The starting design is an antibody Fv modelled against a stress responsive protein from Bacillota, with its heavy chain (HC) on a largely helical patch and its light chain (LC) beside a helix and the loop that follows it.

Target sequence: MIKHIVMWNIKEELDLNRTRQTLKEKLEALMNTVESLKEISVGFNYNTSEAKRDIVLITSFSDKAGLDAYIIHPAHIEVGEYVRQVTQDRVVVDYEY

Starting design: VH: QVQLVQSGAEVKKPGASVKVSCKAFGYTFTNAMIHWVRQAPGQGLEWVGWINPKYGLTNYAQKFQGRVTMTRDTSISTAYMELSRLRSDDTAVYYCARASGEGIALDIWGQGTMVTVSS VL: DIQMTQSPSSVSASVGDRVTIACRASESIDDYLNWYQQRPGKAPQLLIYAADNLESGVPSRFSGSGSGTDFTLTINSLQPEDFATYYCQQTHSTPFTFGGGTKLEIK

Predicted complex (target, then binder):
């Protein structure tokens, strides 16, 4: 099993809550179209520490091939274009469990 | 070993079309995007577009829209770029390249295909 | 389209020198910037992805830095094989445009 976890900040000029809600809706909708996606969850950070990120994506896959298929899926590419327009400070962790 | 092997050099007249092939070895062809990049003699690199080999989805730079068609044959792990209505300023080396990771870092490049357009 | 401006367009240097090449984007691209090396008569090769990540197999004398609009490729202690042309590429938005290149020549 593979976990793919991504965190971002929302660009400072954008409305934090509205933008995170739109991201959550677009990202979680991938569950309906990406067959290799086992689990998806988007969380909003309630903390304001200096080390914070505003939003987290948690996804799971059966194996690395499933993650690779997710990355190039047309639905993910389209959501990714929006993500790049509204986010910054991306960090990622991929691990086996 | 992972590599991309392109078709040989082509000489064409203005108004003709050219189709360049790019065969993948050493990885699962449908797991990574293929980009096409060209370089006119003595000039820099110019992005032409990409193809998603699993779904056949494409994205072209606007200056090539209507003249370029990217296709693939997954049964032989081969991507194609066809450029029509050739002009002398289409003379260039055409590269295919594999995108890695997030689908946009070009980590493996073909050897290039010289296309010369002259009357 | 996002314009990528490289400077200088050429530079002469000696083996052992330190060279810095700049790349500027016409709008913010966060860290969606790659660096490529192209030796004469050869295909480009990826050096650095996402502004500052060294590609596997690339010597540690290469480094990248920057975010937003201003990016730098640094080569410490030049070797004979480093005399080539260097390109940046933004991958924030299609078309994924390249800089004009910087030709690094032996002095």

Residues are numbered sequentially along each chain, not by an antibody scheme. HC M33 rests on target I72, whose backbone forms a hydrogen bond with HC N52. HC Y55 covers target H73 and P74, HC L57 also meets that proline, and HC E102 forms a salt bridge with target R90. LC Y32 and H92 engage target R84, while LC D30 lies against target Q88. All structures, and all gains, losses and neutral outcomes, are estimated by computation rather than measured.

## Variant 1: LC D30N

LC D30, in CDR-L1, touches target Q88 and sits near the like charge of target D89. Replacing it with neutral asparagine is predicted to destabilize the complex severely. No reliable pose emerges, so contacts cannot explain the loss, but the aspartate apparently contributes more than any repulsion costs.

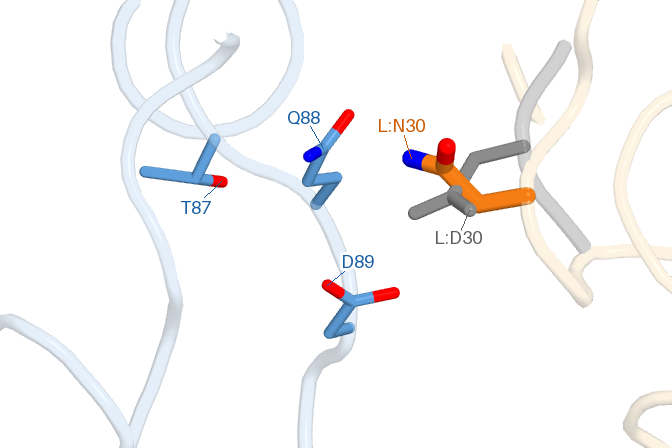
LC D30N near target T87, Q88 and D89, with the old side chain in gray, the new one in orange and target residues in blue. Here and below, any dashes link polar atoms that lie close in one sampled model; only those that persist from model to model count as bonds in the text.

## Variant 2: LC Y32E

Glutamate replaces the CDR-L1 tyrosine that lies against target R84. The variant is far less likely to bind, by the model, and cannot be placed with confidence. A complementary charge seems a poor substitute for the broad surface that a ring offers an arginine.

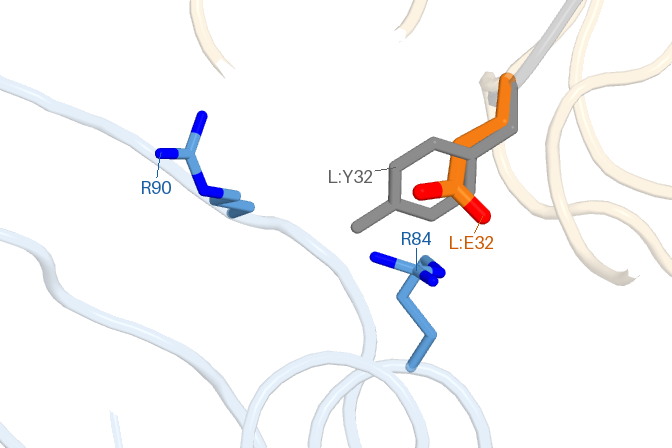
LC Y32E laid onto the earlier design's pose, with target R84 and R90.

## Variant 3: HC E102Y

In CDR-H3, the glutamate paired with target R90 becomes tyrosine. The calculation has no real preference, and the mutation is not kept. The tyrosine hydrogen-bonds to target R90 and lies against both it and V92, which plausibly offsets the lost salt bridge.

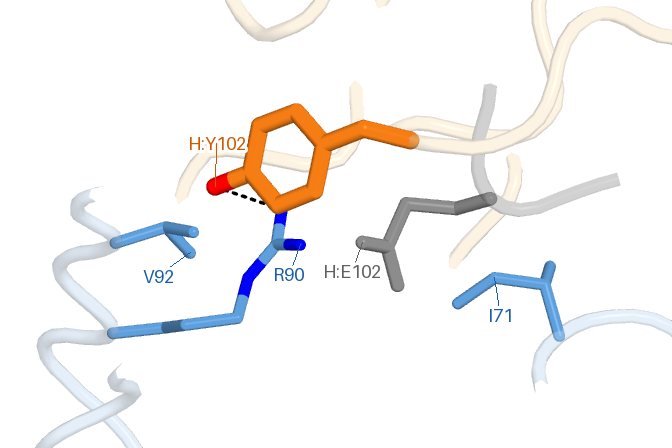
HC E102Y with target I71, R90 and V92.

## Variant 4: HC T30V

HC T30, in CDR-H1, only grazes target I72, and valine exchanges its hydroxyl for a methyl group. The change is disfavored by the calculation. The resulting pose is uncertain, leaving the cause unresolved.

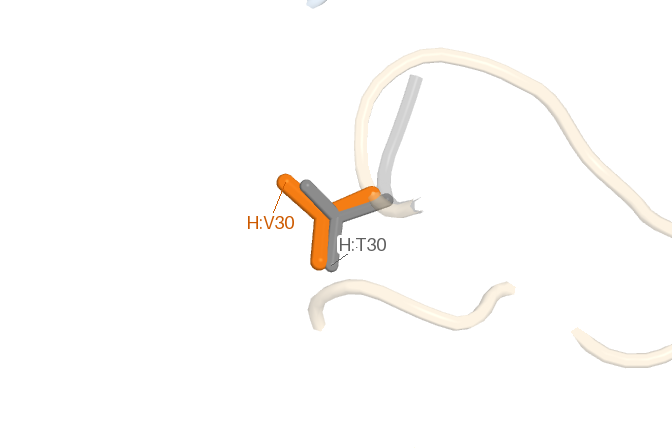
HC T30V, with no target residue close enough to draw.

## Variant 5: HC I104Y

Tyrosine replaces a CDR-H3 isoleucine that has no consistent contact with the target. The modelled interface improves, making this the best design so far and the basis for what follows.

HC Y104 only brushes target I77 and R84, but nearby hydrogen bonds shift. The HC E102 backbone gains one to target R84 as the LC H92 backbone loses its own, and LC Y32 gains one to target R90. The benefit may therefore be indirect, with the larger ring settling the surrounding loops.

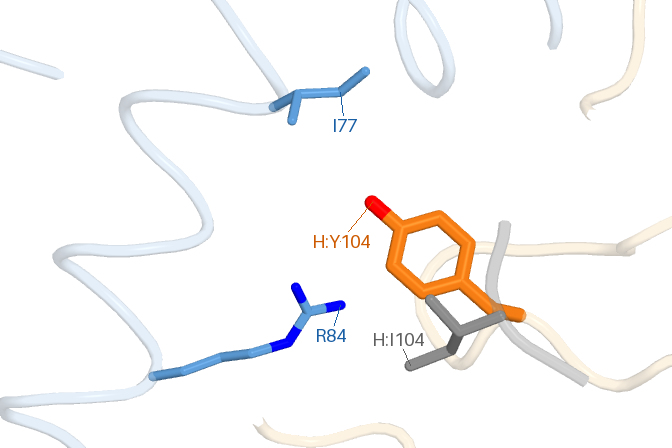
HC I104Y with target I77 and R84.

## Variant 6: HC L57F

HC L57, in CDR-H2, now touches target P74 only lightly. With phenylalanine in its place, the modelled interface deteriorates. The ring does pack against the proline, and HC M33 reaches target I77, so the contacts do not explain the decline. A rigid ring may simply be awkward to accommodate here.

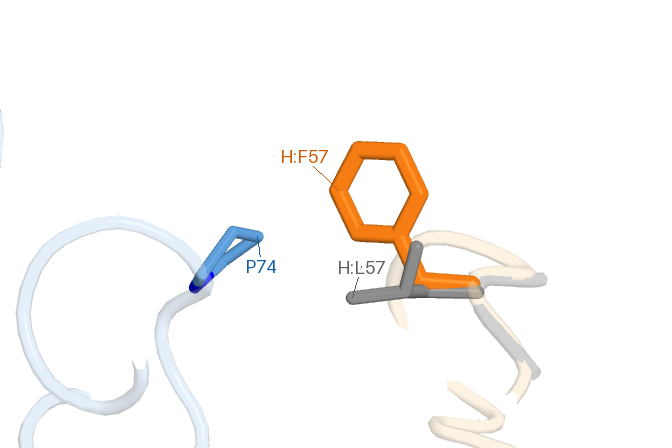
HC L57F with target P74.

## Variant 7: LC T91Y

A CDR-L3 threonine in marginal contact with target R84 becomes tyrosine. This is predicted to destabilize the complex. The tyrosine engages that arginine no better, while HC E102 loses its hydrogen bonds to target H76 and R84, stops packing against the histidine and approaches the like charge of target D94. The added bulk probably displaces CDR-H3.

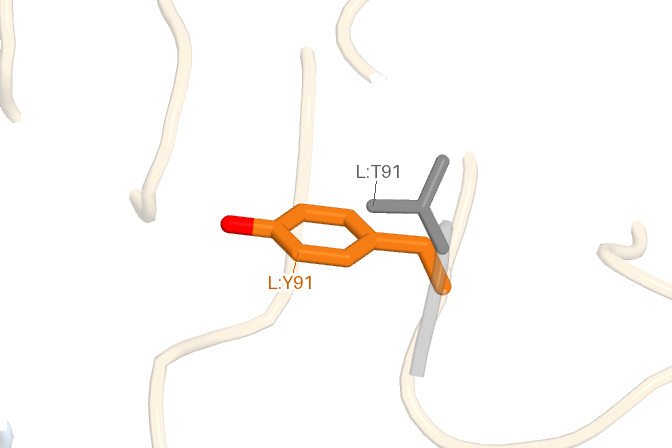
LC T91Y, with no target residue within drawing range.

## Variant 8: LC D30A

In the best design so far, LC D30 lies against target Q88 and hydrogen-bonds to the backbone of target D89. Trimming it to alanine leaves the design less likely to bind, by the model. Alanine keeps the packing but cannot make that bond, and LC Y32 loses its hydrogen bond to target R90. The carboxylate may help hold CDR-L1 in position.

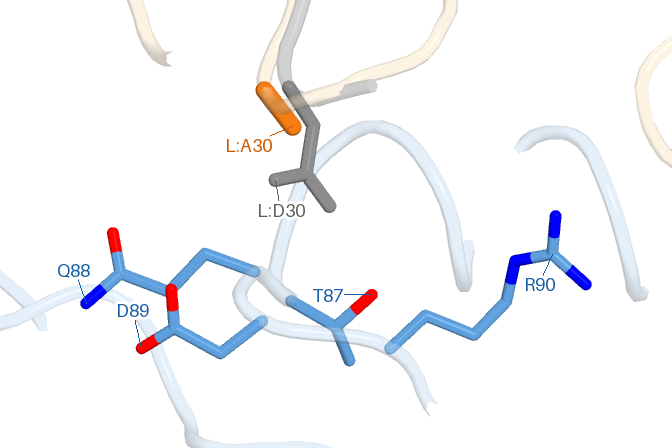
LC D30A with target T87, Q88, D89 and R90.

## Variant 9: HC L57M

Methionine replaces the CDR-H2 leucine that skims target P74. Predicted stability is essentially unchanged, so leucine stays. The methionine reaches both P74 and I77 on the target. Its flexibility may let it fit more easily than phenylalanine, although the added contact brings no net gain.

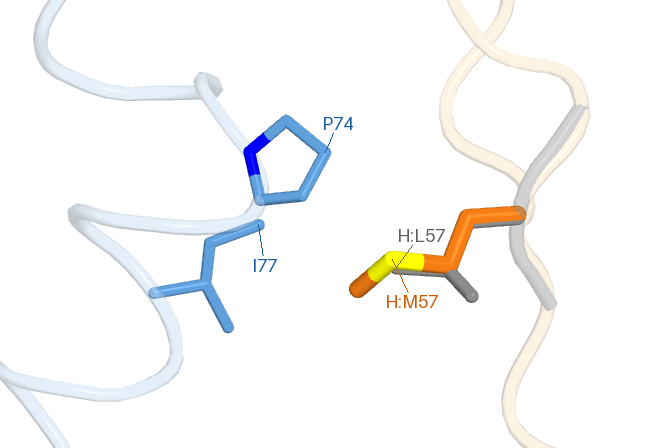
HC L57M with target P74 and I77.

## Variant 10: HC E102H

Besides its salt bridge to target R90, HC E102 now packs against target I71 and H76, hydrogen-bonds to that histidine, and bonds through its backbone to target R84. Mutation to histidine is disfavored by the calculation. HC H102 makes no lasting target contact, although the LC H92 backbone regains its bond to target R84. Loss of the glutamate's network is the likely cost.

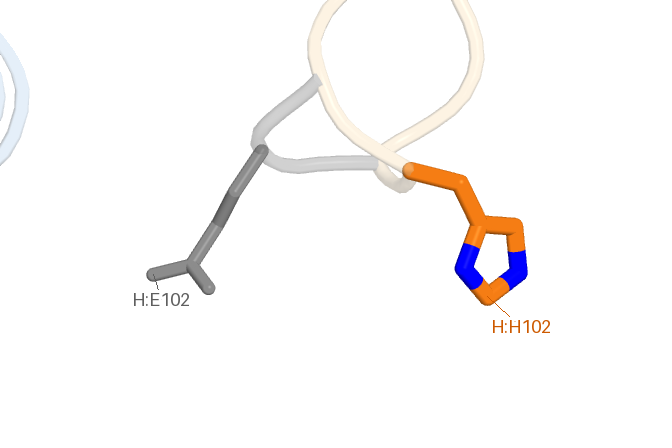
HC E102H, with the old binder laid onto the new pose and no target residue near enough to draw.

## Variant 11: HC E102R

Arginine reverses the charge of the same glutamate, which contacts target I71, H76, R84 and R90. The modelled interface deteriorates. HC R102 merely grazes target D94, and the LC H92 backbone again bonds to target R84. A positive side chain is probably ill suited to a site flanked by target arginines.

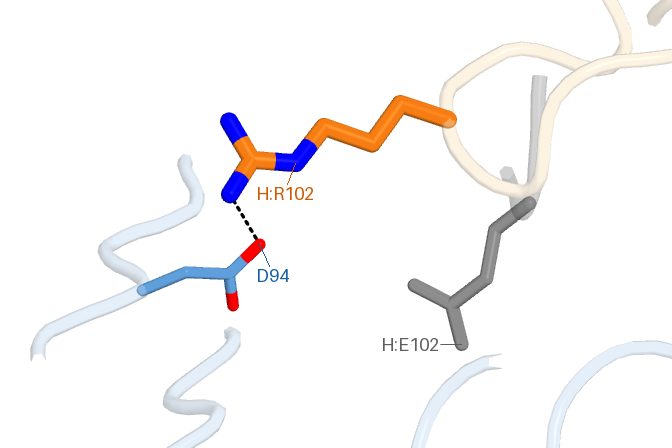
HC E102R with target D94, the old binder laid onto the new pose.

## Variant 12: HC G101R

HC G101, in CDR-H3, makes faint contact with target I71. An arginine here is predicted to destabilize the complex. It finds no steady partner, while LC Y32 loses its hold on target R90 and LC H92 no longer packs against target R84. Bulk, charge or the loss of glycine's backbone freedom could each be responsible.

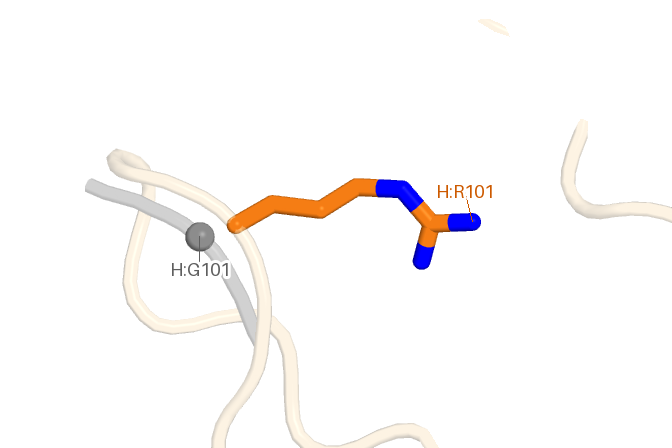
HC G101R, with no target residue close enough to show.

## Variant 13: LC D30H

Histidine replaces the aspartate that meets target Q88 and the backbone of target D89. The modelled interface deteriorates sharply. LC H30 still rests on target Q88 but bonds to the backbone of target T87 instead, and the hydrogen bond from LC Y32 to target R90 disappears. The switch of partner may pull CDR-L1 out of alignment.

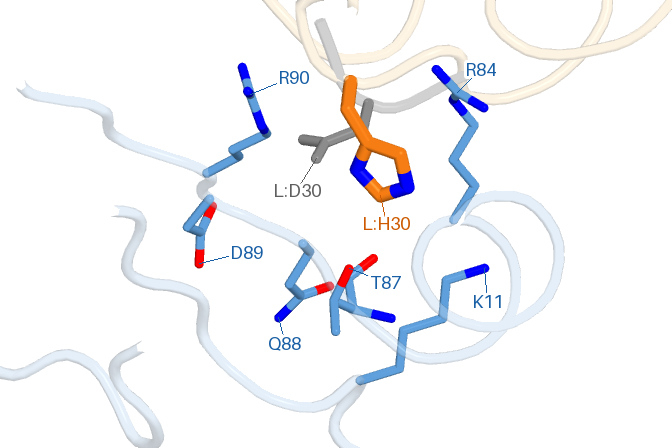
LC D30H with target K11, R84 and T87 through R90.

## Variant 14: LC D30R

The same aspartate becomes arginine, placing a positive charge at the position that touches target Q88 and the acidic D89. The calculation strongly disfavors this variant and yields no dependable pose. Together with asparagine, alanine and histidine, it suggests that aspartate's compact shape and negative charge matter, perhaps because target R84 and R90 are also nearby.

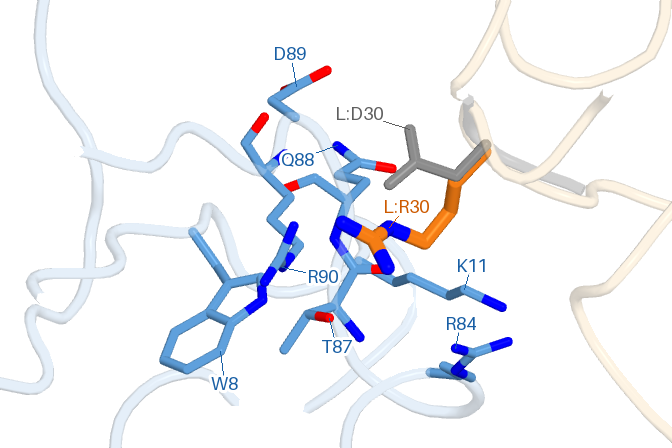
LC D30R with target W8, K11, R84 and T87 through R90.

## Variant 15: LC Y32R

LC Y32 lies against target R84 and R90 and hydrogen-bonds to the latter. With arginine here, the design is less likely to bind, by the model. LC R32 sits near both positive charges, and hydrogen bonding to target R84 rearranges: the HC E102 backbone lets go, and LC H92 bonds through its backbone instead of its side chain. Repulsion may contribute, but since glutamate is also disfavored, losing the ring is the likelier shared cause.

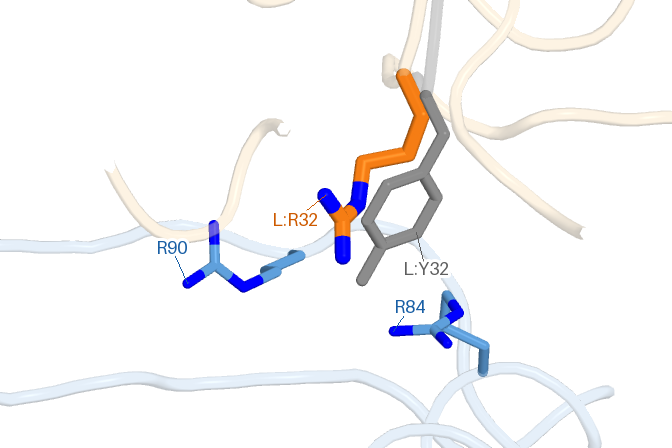
LC Y32R with target R84 and R90.

## Variant 16: HC A32M

A CDR-H1 alanine at the fringe of target I72 is lengthened to methionine. The modelled interface holds steady, and alanine is retained. Contact with the isoleucine remains slight, suggesting that the extra length does not reach useful target surface.

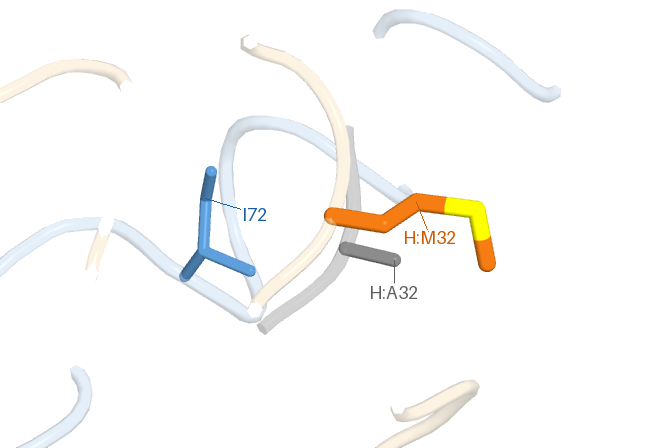
HC A32M with target I72.

## Variant 17: HC G103D

Aspartate replaces a CDR-H3 glycine that has no stable target contact. The mutation is predicted to stabilize the complex and is carried forward, giving HC I104Y+G103D. HC D103 takes over the salt bridge to target R90 from HC E102, and LC Y32 gives up its hydrogen bond to that arginine. The aspartate may be better placed for this pairing, leaving the glutamate to serve target H76 and R84.

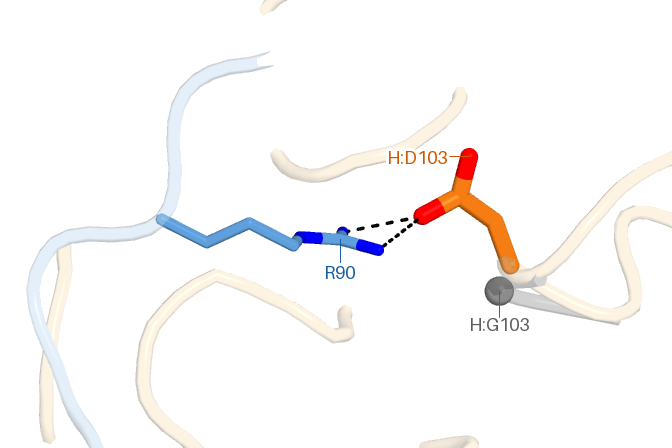
HC G103D with target R90.

## Variant 18: HC N52V

HC N52, in CDR-H2, hydrogen-bonds to the backbone of target I72, and valine removes its polar group. The variant is more likely to bind, by the model, and the mutation is kept. HC V52 packs against target I72 in place of HC M33, and HC W50 now meets target I77. On this nonpolar patch, hydrophobic packing seems worth more than a hydrogen bond that must compete with water.

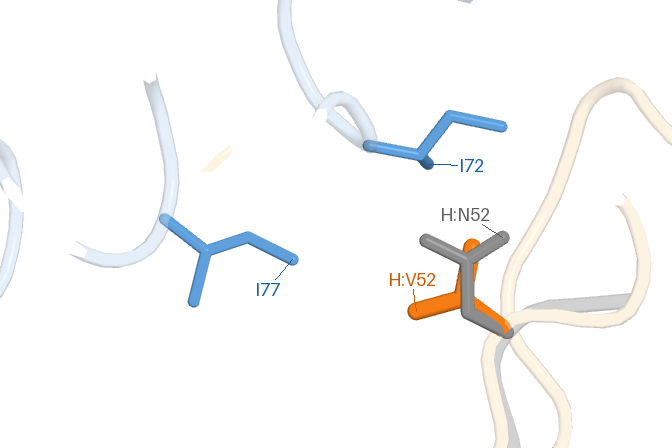
HC N52V with target I72 and I77.

## The final design and what the target wants

The best design overall is HC N52V+G103D+I104Y, which the calculation strongly favors over the start and models with a confident interface.

Final design: VH: QVQLVQSGAEVKKPGASVKVSCKAFGYTFTNAMIHWVRQAPGQGLEWVGWIVPKYGLTNYAQKFQGRVTMTRDTSISTAYMELSRLRSDDTAVYYCARASGEDYALDIWGQGTMVTVSS VL: DIQMTQSPSSVSASVGDRVTIACRASESIDDYLNWYQQRPGKAPQLLIYAADNLESGVPSRFSGSGSGTDFTLTINSLQPEDFATYYCQQTHSTPFTFGGGTKLEIK

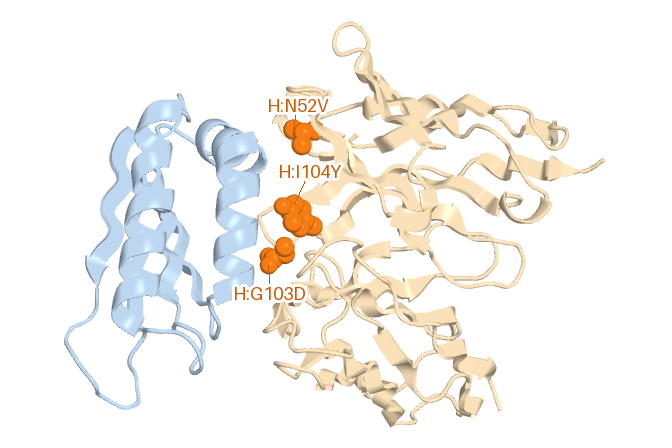
The whole final complex, with the target in pale blue, the binder in pale orange and the side chains of HC N52V+G103D+I104Y as orange spheres.

The predictions favor acidic and aromatic side chains around target R84 and R90. HC D103 and LC D31 form salt bridges with target R90, LC Y32 lies against both arginines, and LC H92 holds target R84. Tyrosine is preferred to isoleucine at HC 104 despite little direct contact. Glutamate at HC 102 links target I71, H76 and R84, although tyrosine is tolerated there in the starting design. Beside target Q88 and D89, aspartate at LC 30 outranks every replacement tried, despite the neighboring like charge.

Across target I72, H73, P74 and I77, the predictions favor hydrophobic cover from HC W50, V52, Y55 and L57, with methionine an equal alternative at HC 57.

The changes to avoid, by the model, are arginine at HC 101, HC 102, LC 30 or LC 32, histidine at HC 102, valine at HC 30, loss of the LC Y32 ring, and bulky rings at HC 57 or LC 91. Extra contact alone does not ensure a predicted gain, so each mutation is best judged together with its effects on neighboring residues.